User: What chemical problem does this site on the TATA-box-binding protein from Halobacteria pose for a binder?

Model: Its strands expose valines and phenylalanines, while the neighbouring loops carry several glutamates, so a binder faces greasy and charged surfaces side by side. All structures and binding changes here are computed, not measured in the lab.

User: The target is: MNNSSIVNVVGGGSIHRELNLPQVYQDFPDGDLEYEPEAFAALVIRYDSPKGTVMLYTSGKYSLAGARSIEQAYEVNTRFVESMEQMLGHEITDQEFEVRYLVGTADFGTELNLNTIIPILGVEQIEYEPEQFPGLFYRPPGRDWFSLLFGSGKVVFSGVKDEKELEQAYREVENKISQIL

The starting minibinder, 74 residues long, is: MTKKEKKRKEIKKLIKEIEKYLKKYPGLKKVLPPEYKGLKIIEKALEKGKGGSNLSFVKIYHNLFKTIYNIASQ

Computed backbone of the complex, before any changes:
């Protein structure tokens, strides 16, 4: 996979307990905290090293976004959970966290004629309205991910679950359009 | 200016940039619908003089839109 980059990793989890967010805001021992419930229901906890942002709700459910790799997303989650345990004074043995999807970019390394690609990928799987957006939207059947192909040879993948699936999605599209590469 | 007011000012700037990208390429909405919905909620709070605690969230969206916009614009 050539010139790839992870743009955003999105995860979600729960610590399976209701929280007093104003109290968590006062007591939470890590990260940069922001809490304005009149504007946004979540307590926001920003981490810079590694990069990631946790959005924590009263239900104990949370989202994690902004990580640059799967490994870093889990590292941020570990810091978040450890800080929550420290604040609560006991282990949280029933917490759950998983990466839900990521957005990544790659490059086929050559210009693409997107009009030629449409019948190869299948007109029913494609949205391409170049007067509105220069990217060819491709949603393969049976996949949770989709892609945007650009005439430059750049491609965006969204909805893959990890770096392995990003590589697999790239190879799948590459193989389908290989005759014009 | 307070920390919150500085953050609200930066959020407004970033949302204006995202709106500029979307004006040029309306199809960008099709790629990122869940994140787009969150931005509208934040924008409404700013109109009421609220917000600022979600700057980190807005930066994540802005980086995503900017990245795709740059690819689209070559």
């Amino acid at each position: 996979m050539n010139n790839s980059s992870i743009v955003n990793v999105v995860g979600g989890g729960s610590i399976h307990r209701e929280l007093n967010l104003p109290q968590v805001y006062q007591d939470f021992p890590d990260g940069d905290l922001e809490y304005e419930p009149e504007a946004f229901a979540a307590l926001v906890i920003r981490y810079d090293s590694p990069k990631g942002t946790v959005m924590l709700y009263t239900s104990g459910k949370y989202s994690l976004a902004g990580a640059r790799s799967i490994e870093q997303a889990y590292e941020v989650n570990t810091r978040f959970v450890e800080s929550m345990e420290q604040m609560l004074g006991h282990e949280i043995t029933d917490q759950e966290f998983e990466v839900r999807y990521l957005v990544g970019t790659a490059d086929f390394g050559t210009e693409l004629n997107l009009n030629t690609i449409i019948p190869i990928l299948g007109v029913e799987q494609i949205e391409y309205e170049p007067e509105q957006f220069p990217g060819l939207f491709y949603r393969p059947p049976g996949r949770d991910w989709f892609s945007l192909l650009f005439g430059s040879g750049k491609v965006v993948f969204s909805g893959v679950k990890d770096e392995k699936e990003l590589e697999q999605a790239y190879r799948e599209v590459e193989n389908k359009i290989s005759q014009i590469l | 200016m307070t920390k919150k007011e500085k953050k609200r000012k930066e959020i407004k700037k970033l949302i204006k940039e995202i709106e500029k990208y979307l004006k040029k390429y309306p199809g960008l909405k099709k790629v990122l619908p869940p994140e787009y919905k969150g931005l509208k909620i934040i924008e409404k709070a700013l109109e009421k003089g609220k917000g600022g605690s979600n700057l980190s969230f807005v930066k994540i969206y802005h980086n995503l839109f900017k990245t795709i916009y740059n690819i689209a614009s070559q």

Take V31I. Binder Val31, in helix 2, rests on target Phe146 and Leu148. Would this swap change binding?

Model: No, predicted binding is essentially the same. Isoleucine keeps both contacts and reaches target Phe137, but the extra carbon brings no evident gain. The starting design remains the parent, the best so far, on which each step builds.

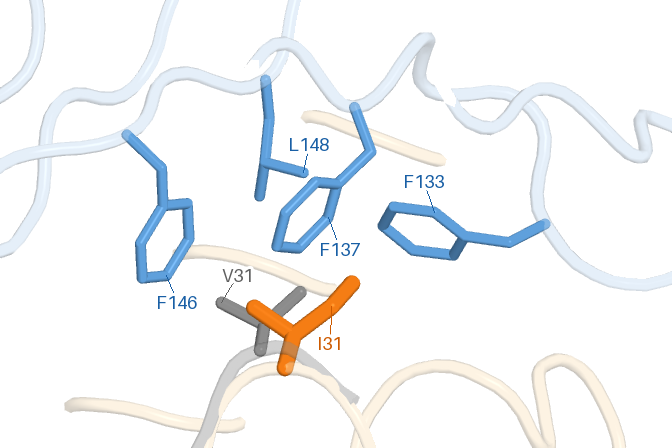
V31I near target Phe137, Phe146 and Leu148, with the old side chain gray, the new one orange and target residues blue. In every panel, a dashed line is a polar contact in that particular model; only those that persist from model to model count as bonds in the text.

User: Binder Ile60, in helix 4, lies against target Ala65 and Gly66. Does I60L improve recognition?

Model: No, predicted recognition is unaffected, so the parent stays. Leucine keeps Ala65 and loses Gly66, while contacts with target Glu34 rearrange. This patch seems to tolerate either branching pattern.

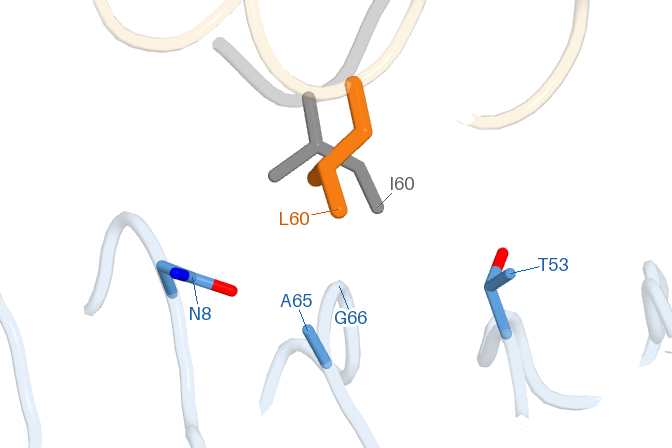
I60L beside target Ala65 and Gly66.

User: Binder Lys50, in a loop, leans on target Glu38. Would you expect K50M to loosen the hold?

Model: No, the modelled hold is unchanged, and the swap is dropped. Methionine only grazes target Glu36, Glu38 and Ala39, which suggests the positive charge is dispensable in this parent.

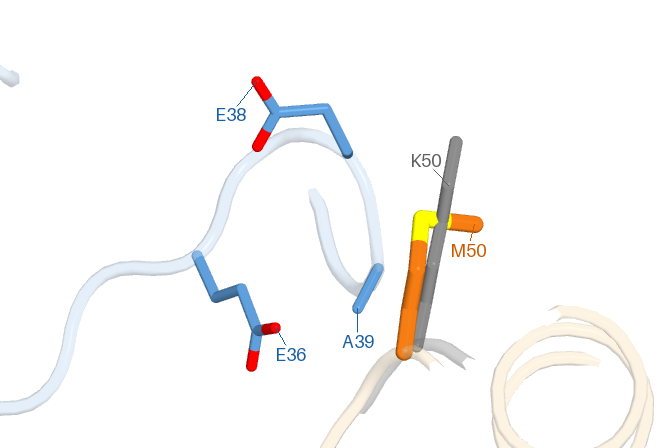
K50M near target Glu36, Glu38 and Ala39.

User: Binder Pro34 and Ile41, in helix 3, make no lasting target contact. Would P34N with I41Q help engagement?

Model: Yes, the pair is predicted to help, and this becomes the parent. Neither new residue touches the target steadily, but binder Ser53 gains a hydrogen bond to target Glu36. The effect may be indirect, and neither swap can be credited alone.

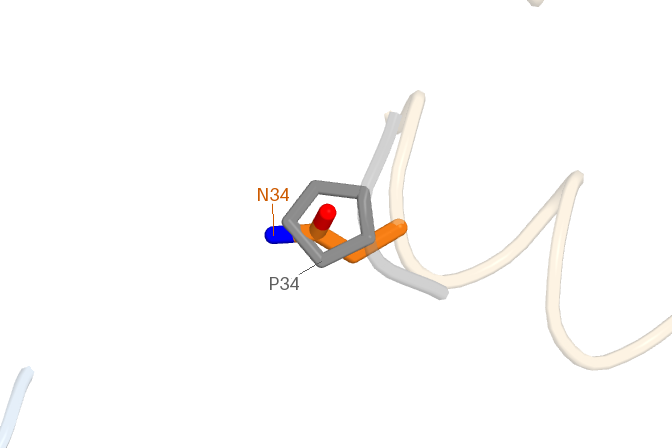
P34N, with no target residue close enough to be drawn.

User: Binder Leu64, in helix 4, sits on target Val7, Asn8 and Val103. Would L64Q make a difference to binding?

Model: No, essentially none is predicted, and leucine stays. Glutamine loses Val103 but keeps the other two and hydrogen-bonds to Asn8, perhaps an even trade.

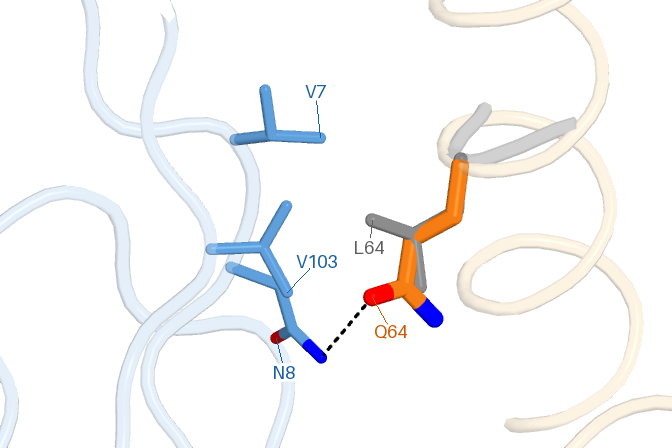
L64Q among target Val7, Asn8 and Val103.

User: Consider P26K, E35L, A72L and Q74N together. Binder Ala72, in helix 4, nestles against target Phe133, Pro134 and Phe150. Binder Pro26 just brushes target Gln132, as Glu35 does Tyr101, and Gln74 does Ser152 and Lys154. Does recognition improve?

Model: No, predicted recognition worsens sharply, so the parent stands. The variant has no reliable placement from which to read contacts. Leucine might crowd the space around position 72, but any of the swaps could contribute.

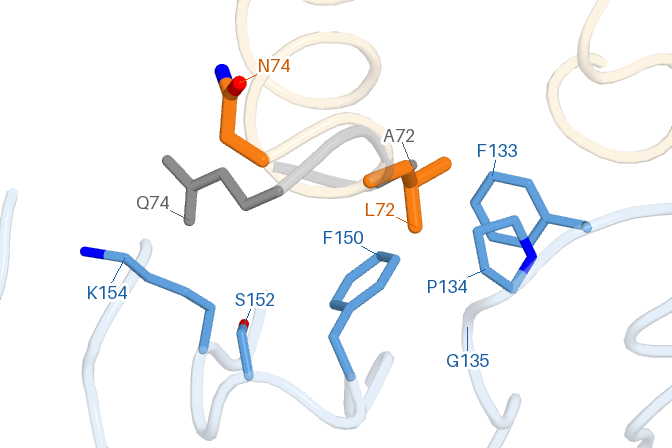
A72L and Q74N laid onto the earlier design's pose, near target Phe133, Pro134, Phe150, Ser152 and Lys154.

User: Binder Leu64 still touches target Val7, Asn8 and Val103. Would L64F loosen the hold?

Model: Yes, the predicted hold loosens greatly, and the swap is discarded. Phenylalanine loses Val103, and binder Ser53 loses its bond to target Glu36. Glutamine gave up Val103 without penalty, so the likelier problem is a bulky, rigid ring shifting the helix.

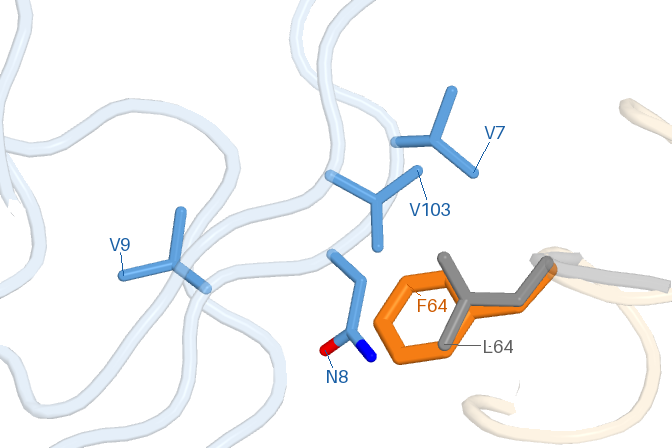
L64F beside target Val7, Asn8 and Val103.

User: Binder Leu28, in helix 2, presses on target Phe133. Would L28E help the binder engage?

Model: No, it should hinder engagement severely, by prediction, so leucine remains. Glutamate still meets Phe133, but binder Ala72 loses that ring and binder Ser53 loses its bond to target Glu36. A carboxylate probably pays dearly for shedding water against an aromatic surface.

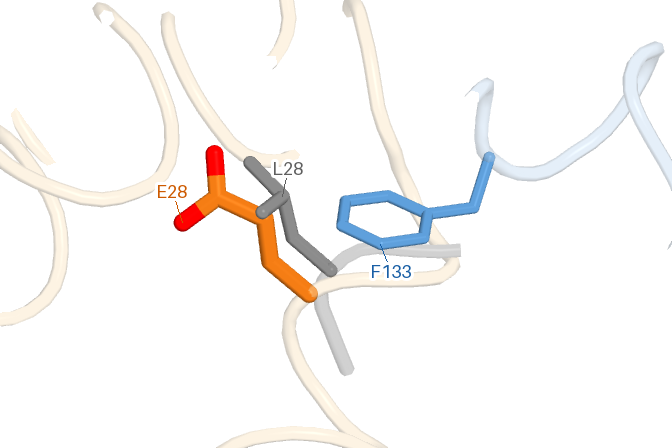
L28E against target Phe133.

User: Binder Lys50 now forms a salt bridge with target Glu38, and binder Ala72 touches target Phe133, Pro134 and Phe150. Would K50L with A72V alter binding?

Model: Yes, binding is predicted to be weaker, and the parent is kept. Leucine trades the bridge for packing on target Glu38 and Ala39, while valine keeps alanine's partners. The lost charge pair could matter, as could valine's poorer fit in a helix; this step cannot separate them.

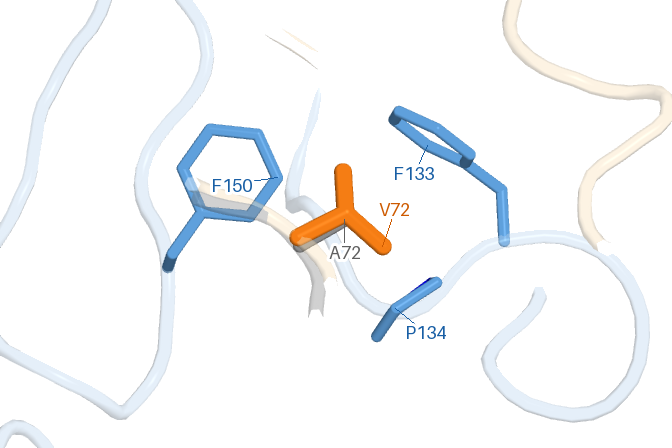
A72V beside target Phe133, Pro134 and Phe150.

User: What about K50H with S53R? Binder Lys50 pairs with target Glu38, while binder Ser53, in helix 4, touches target Glu34 and hydrogen-bonds to Glu36. Is recognition improved?

Model: No, computed recognition worsens, so neither is retained. Histidine touches target Ala39, and arginine lies along target Tyr35 and Glu36 without a salt bridge. Binder Lys4 gains a bridge to Glu36, but binder positions 51 and 53 lose their hydrogen bonds to it. Close-fitting bonds may matter more here than added positive charge.

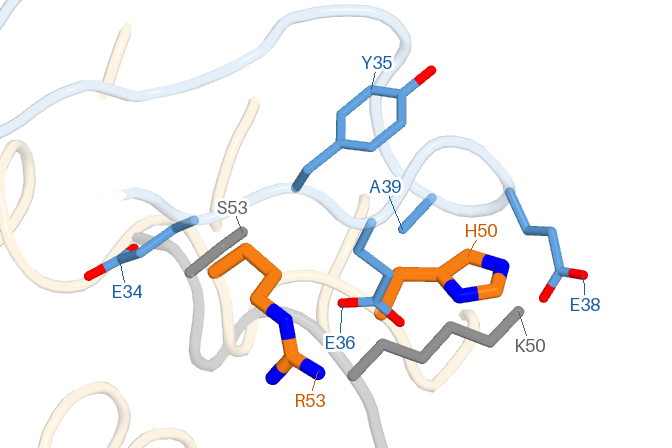
S53R and K50H near target Glu34, Tyr35, Glu36, Glu38 and Ala39.

User: In this parent, binder Val31 contacts target Phe133 and Leu148. Would you expect V31A to loosen the hold?

Model: No, it tightens the predicted hold, giving a new parent. Alanine and binder Lys30 both settle on target Phe137, and binder Asn34 hydrogen-bonds to target Tyr101. Since isoleucine offered nothing earlier, a small, helix-friendly residue may let helix 2 seat better.

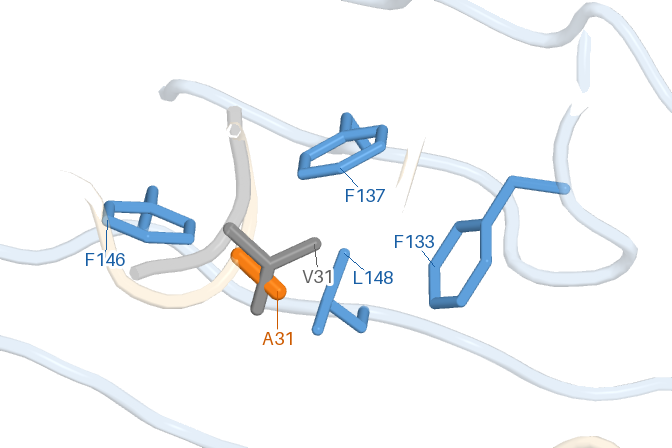
V31A near target Phe133, Phe137, Phe146 and Leu148.

User: Take P26V, L28H, K50L and N54Y. Binder Pro26 touches target Gln132, binder Leu28 meets target Phe133, binder Lys50 lies on target Glu38 and Ala39, and binder Asn54 skims target Phe40. Would these help engagement?

Model: No, they are predicted to hinder it greatly, and all are dropped. Valine makes a backbone hydrogen bond with Gln132, histidine and leucine keep the old partners, and tyrosine packs against Ala39 and Phe40, bonding to the former's backbone. Binder Asn34 loses target Tyr101, and binder Phe57 loses target Thr53. Polarity at 28 is a suspect, given the glutamate result, but it is not isolated.

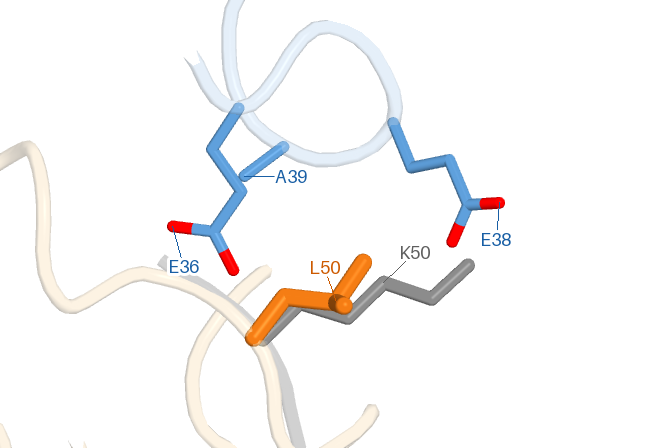
K50L near target Glu36, Glu38 and Ala39.

User: Binder Lys30, in helix 2, lies on target Phe137 and forms a salt bridge with Glu127. Would K30V change binding?

Model: Yes, the modelled binding is weaker, so lysine stays. Valine keeps Phe137 but loses the bridge, and binder Pro26 and Gly27 let go of target Gln132. Lysine likely does two jobs, with its carbon chain on the ring and its charged tip at the acid.

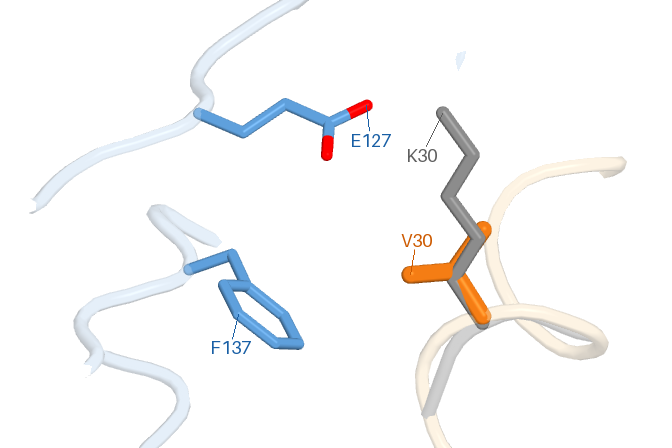
K30V beside target Glu127 and Phe137.

User: Consider K6E, E35R, A45V and S56P. Binder Lys6 and Ala45 have no regular target partner, binder Glu35 hydrogen-bonds to target Tyr101, and binder Ser56 barely reaches target Arg46 and Thr53. Do they improve recognition?

Model: Yes, predicted recognition improves, and all are carried forward. Valine, in helix 3, now meets target Ala39, and proline, early in helix 4, rests on Arg46. Arginine only brushes target Asn8, Val10 and Tyr101, and glutamate makes no steady contact. The added packing may outweigh the lost bonds to Tyr101, though no single swap earns the credit.

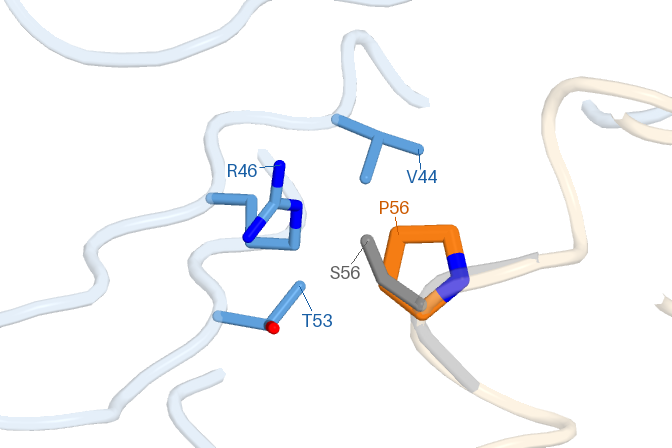
S56P near target Val44, Arg46 and Thr53.

User: Would R35G, I60R, N63V and I68K loosen the hold? Binder Ile60 covers target Ala65 and Gly66, and binder Ile68 meets target Phe133 and Leu148. Binder Arg35 has those faint contacts, and binder Asn63 grazes target Val7 and Arg68.

Model: Yes, the predicted hold loosens drastically, and the parent stays. No trustworthy pose emerges. Putting charges on the greasy face of helix 4 is a plausible cause, but the other swaps may share the blame.

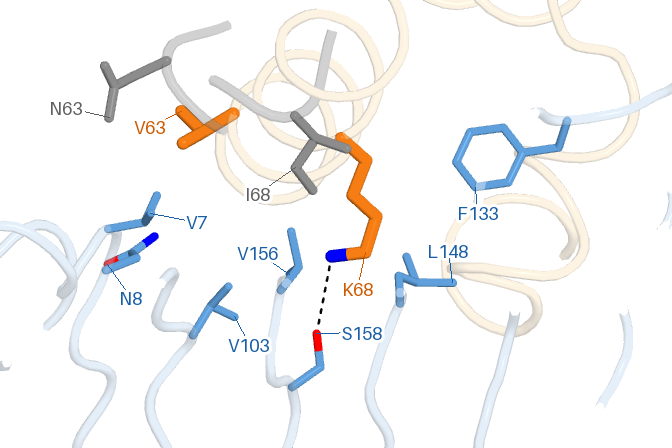
I68K and N63V near target Val7, Asn8, Val103, Phe133 and Leu148.

User: Which design comes out best overall?

Model: The one carrying K6E, V31A, P34N, E35R, I41Q, A45V and S56P. It is predicted to bind far better than the start, with a confidently modelled interface.

Its sequence is: MTKKEEKRKEIKKLIKEIEKYLKKYPGLKKALPNRYKGLKQIEKVLEKGKGGSNLPFVKIYHNLFKTIYNIASQ

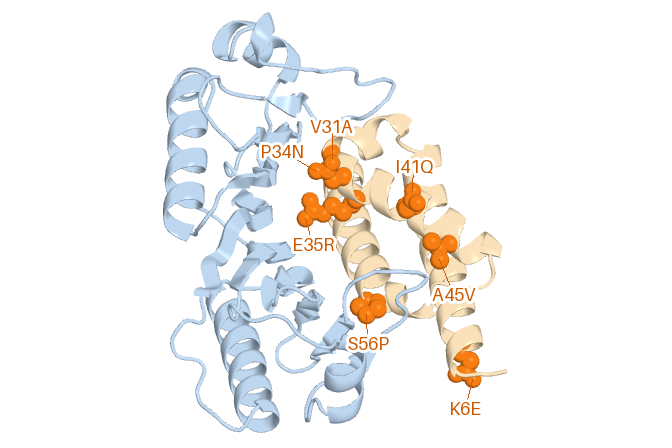
The whole final complex, with the target pale blue, the binder pale orange and side chains that differ from the start as orange spheres.

User: So what does this target want from a binder?

Model: The predictions favor a largely nonpolar helix 4 across the target's strands. Binder Phe57 covers target Phe40, Val44, Thr53 and Met55, followed along the helix by binder Ile60, Leu64, Ile68, Ile71 and Ala72. Leucine is tolerated at 60 and glutamine at 64.

In helix 2, they favor leucine at 28 against target Phe133, a small residue at 31 beside Phe137, and lysine at 30 reaching Glu127. At the acidic loop, they favor binder Gly51, Gly52 and Ser53 hydrogen-bonding to target Glu36.

They argue against an aromatic ring at 64, an acid at 28 and valine at 30. Less certainly, since these swaps came in groups, they disfavor larger residues at 53 and 72 and charges at 60 and 68.